The target was a four helix bundle protein from Pseudomonadota.

Target sequence: MESYRSLLVWQKAVDFAVLIYQLTAAFPKHEVYGIVSQMQRAVVSIPSNIAEGKERQSDRDFARFLAIALGSLAELETQLLIAQRLGYLDEFDWQEATAQADEIGKMLRSLHKKLNNSN

Starting nanobody sequence: EVQLVESGGGLVQPGGSLRLSCAASGFIFSLYYMSWVRQAPGKGLEWVATISFSGNVADYVDSVQGRFTISRDNAKKSLYLQMNSLRAEDTAVYYCARGRIGGSRRNIELDKRGQGTLVTVSS

The two are predicted to dock like this:
């Protein structure tokens, strides 16, 4: 079993990507190559960078990829707010998406801090 | 195939409490919103509560707000409804149902709900 697959934050980021794909499928068709494409790219980048960083077998490299994942999360959080203000997300879906983003962000920041402060 | 089995119903006096359970199988439970709906005798279905697939967000019909608590355990593939301060008007068959996301909480798959569990609130 790949070591990154046991990381809870990676598992949650994969589930979050599924949520974002399901939510954006209901967005207007004219957004398919607009905000839909941007959100899907950003959300897939989160678990992808966690996995890539873990496979580099260096705490410093892992921390660098976690920082990239955090950047993608911030991009997605911005896009979620835009989508909410455009009326593409109902309140329940908005709250679920932001709650998952917040949880993933806390886990990524905690892990990133731990890797930089180890020793 | 999707299967949802409700349990925990029964006869209770006004002011009493019950805890309903729903066992789910045949789908990836943690990737669906889950809801409770109810049907009073001779009435249509009424939405009661919905919980997000992570369990972080819940919403309730106004008449049960503050008295009912929806929860889920994704490891056990189970959905719950804690019903407190029960009233005669809560008498109904209670069903659990899963929901499709990408829309409002009304996006509930009613044709896939379980057989229901009867709650009777009577003095």
């Amino acid at each position: 079993m790949e070591s990154y697959r046991s990381l809870l934050v990676w598992q949650k980021a994969v589930d979050f990507a599924v949520l974002i794909y399901q939510l954006t499928a209901a967005f207007p068709k004219h957004e398919v190559y607009g905000i839909v494409s941007q959100m899907q790219r950003a959300v897939v980048s989160i678990p992808s960078n966690i996995a890539e960083g873990k496979e580099r077998q260096s705490d410093r490299d892992f921390a660098r990829f976690l920082a990239i994942a955090l950047g993608s999360l911030a991009e997605l959080e911005t896009q979620l707010l835009i989508a909410q203000r455009l009326g593409y997300l109902d309140e329940f879906d908005w709250q679920e998406a932001t709650a998952q983003a917040d949880e993933i962000g806390k886990m990524l920041r905690s892990l990133h801090k731990k890797l930089n402060n180890s020793n | 195939e999707v299967q949802l089995v409700e349990s925990g119903g029964g006869l209770v006096q006004p002011g009493g409490s019950l805890r309903l359970s729903c066992a789910a199988s045949g789908f990836i439970f943690s990737l669906y919103y889950m809801s409770w709906v109810r049907q009073a005798p001779g009435k249509g279905l009424e939405w009661v509560a919905t919980i997000s697939f992570s369990g972080n967000v819940a919403d309730y019909v106004d008449s049960v707000q503050g008295r009912f608590t929806i929860s889920r355990d994704n490891a056990k593939k189970s959905l719950y409804l804690q019903m407190n301060s029960l009233r005669a008007e809560d008498t109904a068959v209670y069903y659990c149902a899963r929901g499709r996301i990408g829309g409002s909480r009304r996006n509930i798959e009613l044709d896939k709900r379980g057989q229901g569990t009867l709650v009777t609130v009577s003095s």

All structures and binding outcomes described here were predicted by computer, not measured in a laboratory.

## Variant 1: S52N and I101H

In the starting binder, the first reference, Ser52 in CDR2 rested against target Phe92 and hydrogen-bonded to Glu96, while Ile101 in CDR3 touched target Gln22. On a quick pass, S52N with I101H seemed to hurt predicted binding, and the pair was dropped. The variant could not be placed reliably on the target, so its contacts offered no explanation.

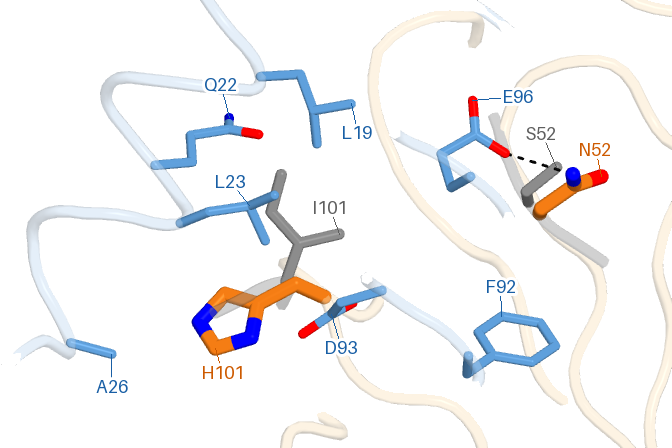
S52N and I101H near target Gln22, Phe92 and Glu96, with old side chains gray, new ones orange and target residues blue. Here and below, any dashes link polar atoms that lie close in one sampled model; only those that persist from model to model count as bonds in the text.

## Variant 2: S30R and N107S

Neither Ser30 in the binder's CDR1 nor Asn107 in CDR3 had a stable contact with the target. The S30R and N107S variant was a keeper: predicted to bind better, it became the reference.

Arg30 formed a salt bridge with target Asp15, while Ser107 stayed unengaged. Binder Arg105 also paired with target Asp90, though the Gly103 backbone lost its hydrogen bond to target Asp93. Charge pairing probably helped, but neither mutation was tested alone.

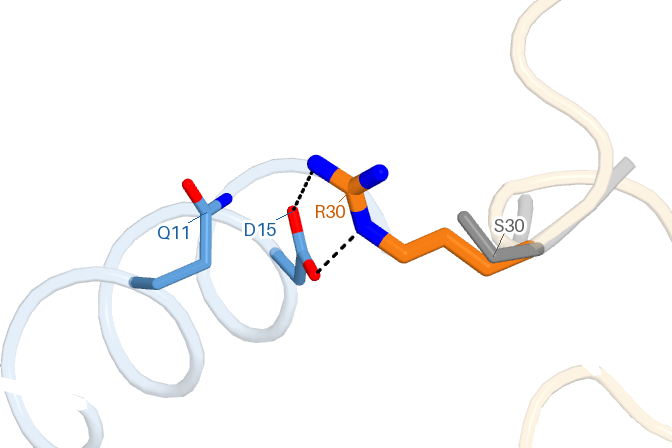
S30R beside target Gln11 and Asp15.

## Variant 3: N56S and A58T

In CDR2, Asn56 only grazed target Glu96 and Ala99, and Ala58 grazed target Phe92. According to the prediction, N56S with A58T made the binder about as good at holding the target as the reference, which stayed.

Ser56 hydrogen-bonded to target Glu96, Thr58 remained peripheral, and binder Thr50 settled against Phe92. Losing the salt bridge from Arg105 to target Asp90 may have offset these additions.

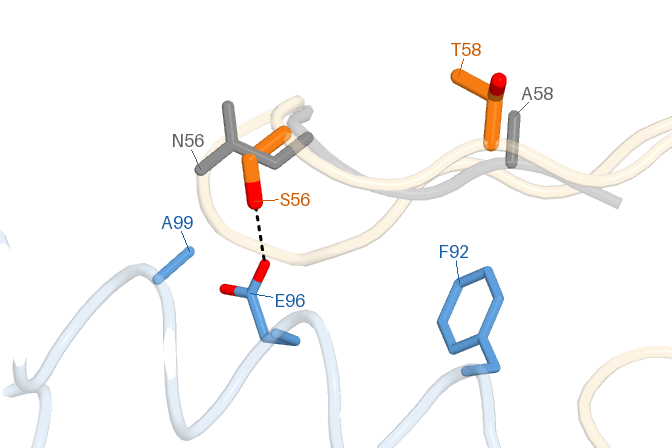
N56S and A58T near target Phe92, Glu96 and Ala99.

## Variant 4: A58T and I101P

Binder Ala58 lay at the edge of target Phe92, and Ile101 leaned on target Gln22. As I read the prediction, A58T with I101P was a gain for binding, and both were carried forward.

Pro101 contacted target Leu19 and Leu23 as well as Gln22. The neighbouring Gly102 backbone bonded to target Asp93, and Thr50 met target Phe92. Proline's compact, rigid ring may have steadied CDR3 against the leucines. It seemed the likelier contributor because Thr58 stayed marginal, though it was not isolated.

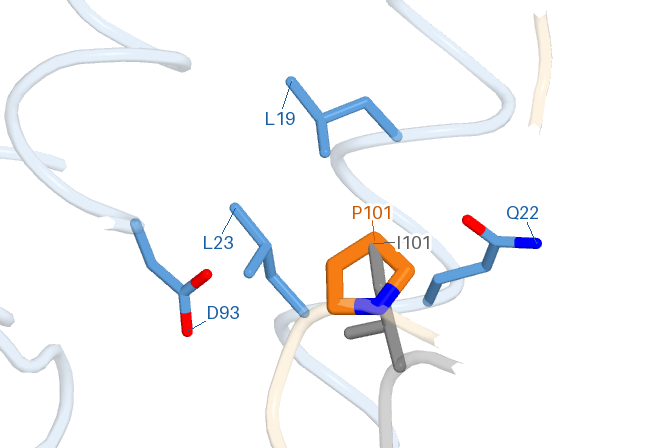
I101P among target Leu19, Gln22, Leu23 and Asp93.

## Variant 5: F53Y and V57L

In CDR2, Phe53 lay against target Leu19, and Val57 against target Phe92, Gln95 and Glu96. With F53Y and V57L swapped in, the design ended up a far weaker predicted binder and was discarded.

Tyr53 spread onto target Phe92 and Glu96 and hydrogen-bonded to Asp93, while Leu57 traded target Glu96 for Glu91. Binder Tyr33 lost its Phe92 contact and Asp93 hydrogen bond, and Arg30 lost its packing against target Asp15. The larger side chains may have crowded out established interactions.

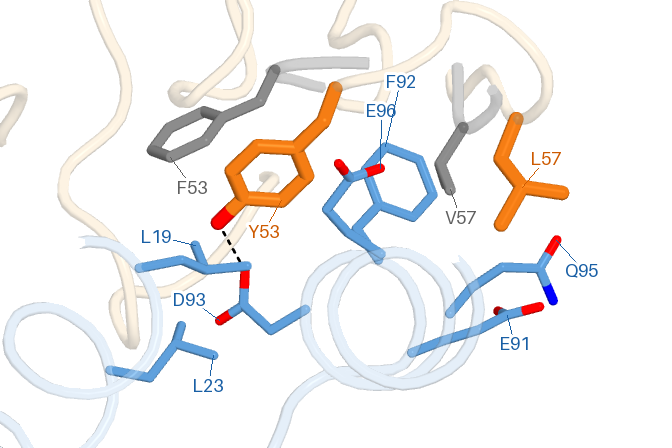
F53Y and V57L near target Leu19, Glu91, Phe92, Asp93 and Gln95.

## Variant 6: I51L and T58K

Ile51 and Thr58, both in CDR2, made only glancing contact with target Phe92. The binder bearing I51L and T58K was predicted to stick about as well as the reference, which was retained. The new side chains were just as peripheral, which probably explained why even an added charge was tolerated.

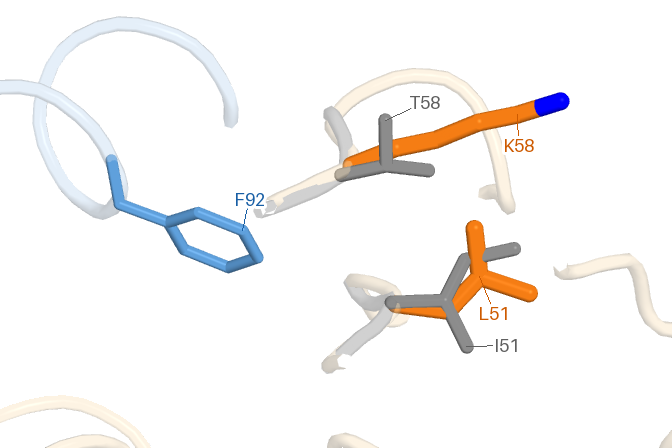
I51L and T58K around target Phe92.

## Variant 7: V57P and P101I

Binder Val57 sat on target Phe92, Gln95 and Glu96, and Pro101 on target Leu19, Gln22 and Leu23. At first look, V57P with P101I seemed to hurt computed binding, so the reference stood.

Pro57 kept valine's partners, but Ile101 retained only Gln22. The binder's Leu31 backbone gained a bond to Gln22, while its Ser54 backbone lost one to Glu96. Arg30 and Thr50 no longer nestled against target Asp15 and Phe92, respectively. Either mutation could have shifted the loops.

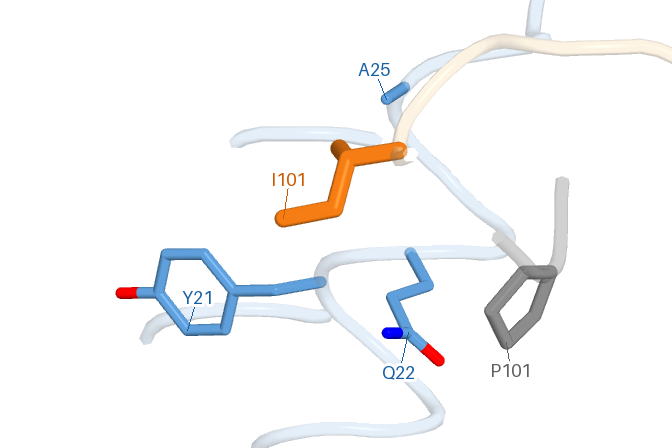
P101I near target Tyr21, Gln22 and Ala25, with the old binder overlaid on the new pose.

## Variant 8: P101V and G102F

In CDR3, Pro101 covered target Leu19, Gln22 and Leu23, and the Gly102 backbone bonded to target Asp93. The P101V and G102F variant was one to drop, with far worse predicted binding.

Val101 reached only Leu23. Phe102 kept the backbone bond and pressed on target Phe92, and binder Gly103 also bonded to Asp93. However, binder Tyr33 and Thr50 came off Phe92, and Arg30 lost its packing against target Asp15. The new ring may have competed for Phe92, or removing proline may have reshaped the loop.

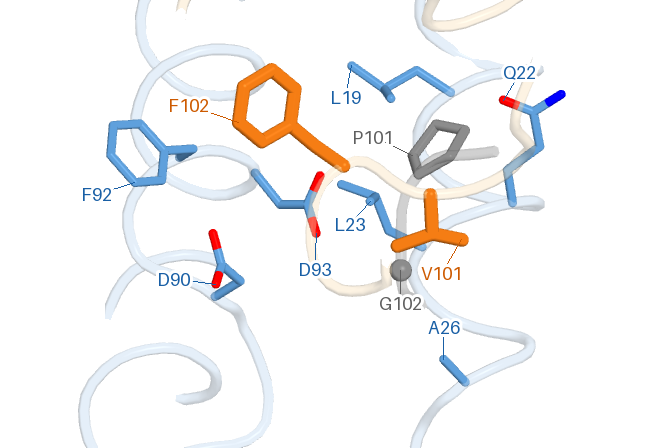
P101V and G102F near target Leu19, Gln22, Leu23, Phe92 and Asp93.

## Variant 9: R30Y and S52T

Binder Arg30 was salt-bridged to target Asp15, while Ser52 touched target Phe92 and hydrogen-bonded to Glu96. The way I saw it, R30Y with S52T was a large loss for predicted binding, and neither was kept.

Thr52 preserved serine's contacts. Tyr30 still touched Asp15 but had no charge to pair with it, and binder Arg105 lost its bridge to target Asp90 and its contact with Phe92. The missing salt bridges were a plausible cause.

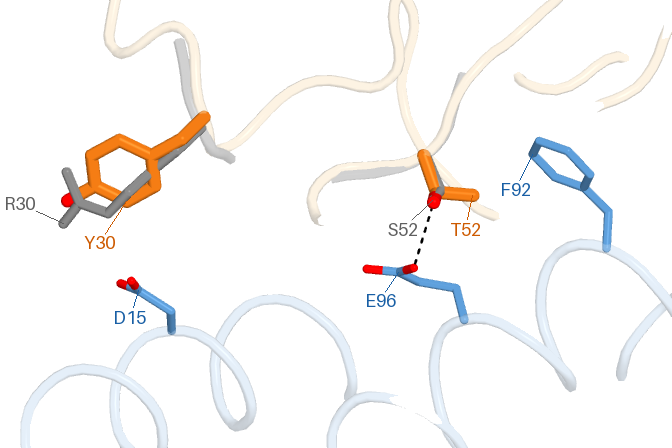
R30Y and S52T with target Asp15, Phe92 and Glu96.

## Variant 10: V57K and P101I

Val57 in CDR2 contacted target Phe92, Gln95 and Glu96, and Pro101 in CDR3 contacted target Leu19, Gln22 and Leu23. According to the prediction, V57K with P101I made the binder worse at holding the target, leaving the reference unchanged.

Lys57 hydrogen-bonded to Gln95 but left Glu96, and Ile101 again missed the leucines. Binder Leu31 gained a backbone bond to Gln22, but Gly102 lost its bond to target Asp93, and Arg30 and Thr50 lost packing as in variant 7. This resemblance suggested a cost from the shared P101I.

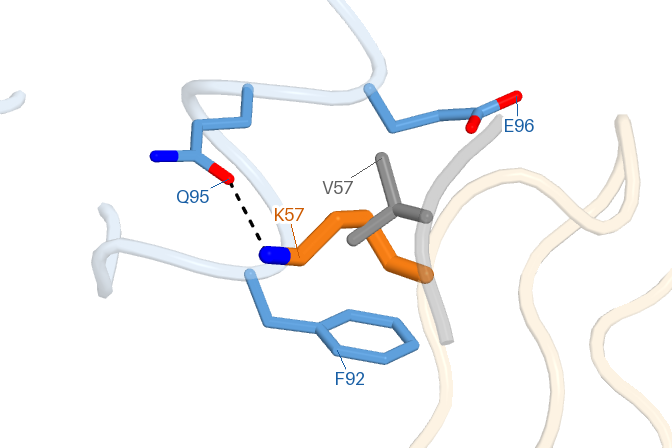
V57K beside target Phe92, Gln95 and Glu96.

## Variant 11: F53S and S104E

Phe53 in CDR2 rested on target Leu19, whereas Ser104 in CDR3 had no lasting partner. The binder bearing F53S and S104E was predicted to stick better than the reference and replaced it.

Ser53 merely brushed target Glu96 and Gln100, and Glu104 stayed free. Elsewhere, the binder's Leu31 backbone bonded to target Gln22, Tyr33 met target Glu96, and Asn56 met target Ala99. Pro101 left target Leu23, and Gly102 lost its bond to target Asp93. Less bulk at position 53 may have let the binder settle differently, though a contribution from Glu104 could not be excluded.

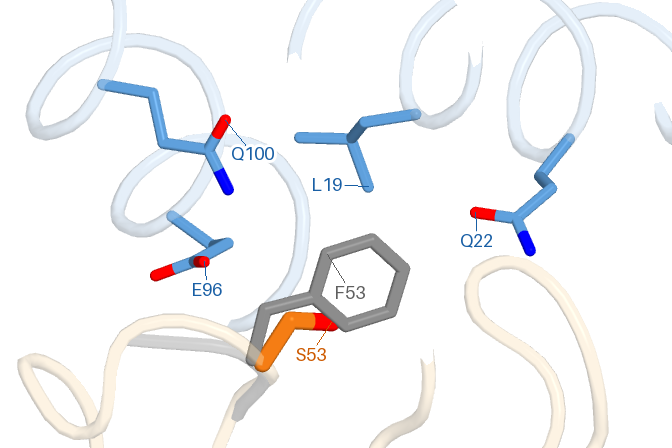
F53S near target Leu19, Gln22, Glu96 and Gln100.

## Variant 12: I28P and R100K

Ile28 in CDR1 and Arg100 in CDR3 made no consistent contact with the target. A quick pass suggested that I28P with R100K hurt modelled binding, and the pair was set aside.

Neither replacement engaged the target. Binder Ser53 gained a hydrogen bond to target Glu96 while binder Tyr33 lost contact with it, an exchange that did not clearly explain the decline.

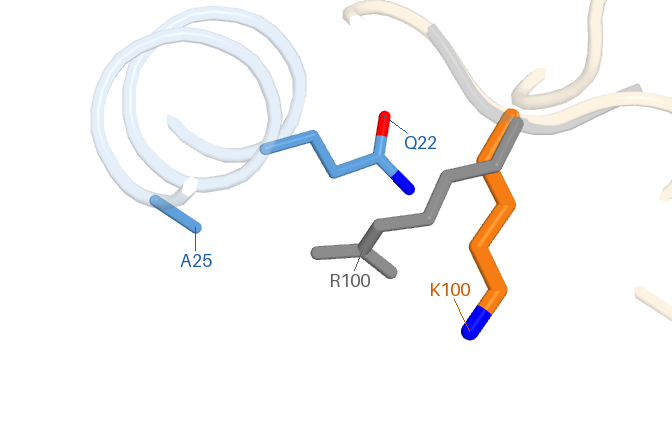
R100K near target Gln22 and Ala25.

## Variant 13: R30Y and R105T

Arg30 in CDR1 paired with target Asp15, while Arg105 in CDR3 bridged target Asp90 and Asp93 and lay against Phe92. The R30Y and R105T variant was a drop, predicted to bind far worse.

Tyr30 still touched Asp15, Thr105 still touched Phe92, and binder Gly102 regained its backbone bond to Asp93. The salt bridges were gone, however, suggesting that neutral contacts were a poor substitute for charge pairing here.

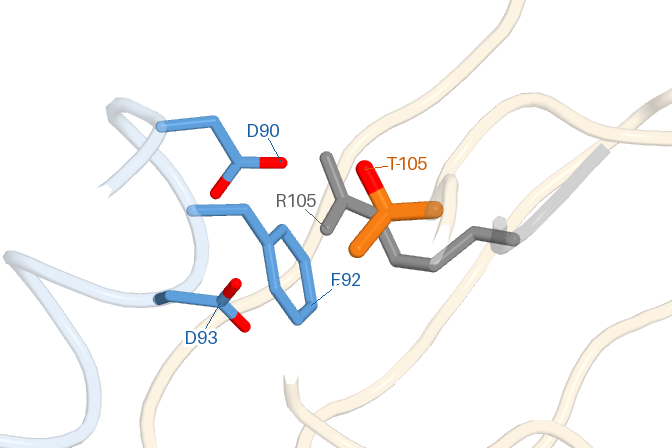
R105T beside target Asp90, Phe92 and Asp93.

## Variant 14: R30K and R100E

Binder Arg30 formed a salt bridge with target Asp15, and Arg100 had no regular target partner. In my reading, R30K with R100E was a loss for predicted binding, so the reference remained.

Lys30 kept the bridge and Glu100 stayed unengaged, so the contacts left the result unexplained. Lysine may have paired less effectively, or the new negative charge may have been unwelcome near an acidic surface.

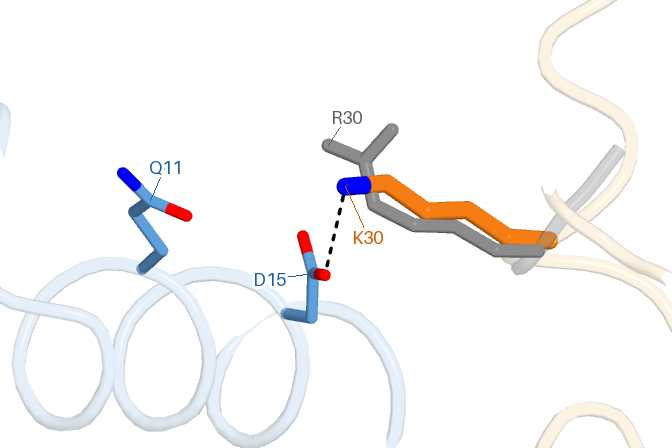
R30K beside target Gln11 and Asp15.

## Variant 15: R30S and P101I

These mutations restored the starting residues at binder Arg30, which paired with target Asp15, and Pro101, which touched target Leu19 and Gln22. Swapping in R30S and P101I left a weaker predicted binder, which was not adopted.

Ser30 scarcely reached Asp15, whereas Ile101 this time contacted Leu19, Gln22 and Leu23 on the target. Lost leucine contact therefore could not explain the result. The missing salt bridge was a likelier cause, perhaps along with a more flexible CDR3.

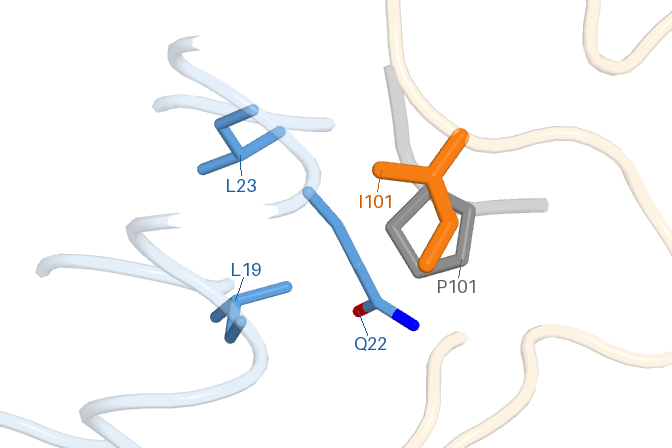
P101I against target Leu19, Gln22 and Leu23.

## The overall best design

Variant 11 was the best design, predicted to bind far better than the start and modelled with a confident interface. It carried S30R, F53S, A58T, I101P, S104E and N107S.

Final sequence: EVQLVESGGGLVQPGGSLRLSCAASGFIFRLYYMSWVRQAPGKGLEWVATISSSGNVTDYVDSVQGRFTISRDNAKKSLYLQMNSLRAEDTAVYYCARGRPGGERRSIELDKRGQGTLVTVSS

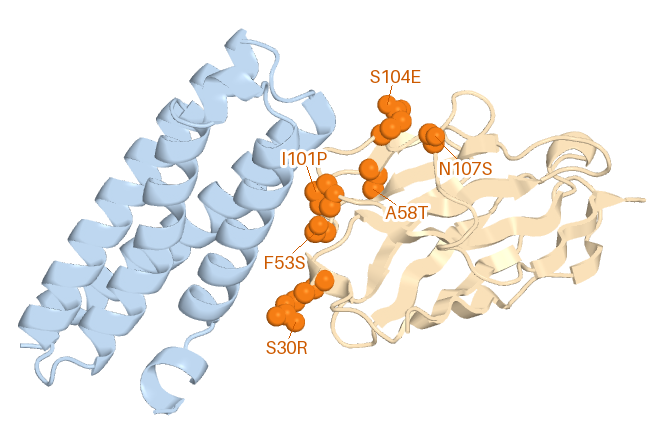
The final complex, with the target pale blue, the binder pale orange and side chains that differ from the start as orange spheres.

## What the predictions favored

The predictions favored arginine at binder position 30, facing target Asp15, and at 105, facing target Asp90 and Asp93. Binder Tyr33, Thr50, Ser52, Val57 and Asp59 surrounded target Phe92. Hydroxyl side chains suited the nearby acids, with Tyr33 bonding to Asp93, and Ser52 and Ser54 to target Glu96. Proline was preferred at 101, against target Leu19 and Gln22, alongside binder Leu31 on target Asp15 and Val18. A small residue appeared to suit position 53, while 51, 56 and 58 tolerated the substitutions tried.

Because mutations came in pairs, each preference remained an inference. The predictions argued against neutralizing positions 30 and 105, replacing Pro101, or adding bulk around target Phe92 at binder positions 53, 57 and 102. They also favored keeping binder Arg100, despite its lack of a stable target contact.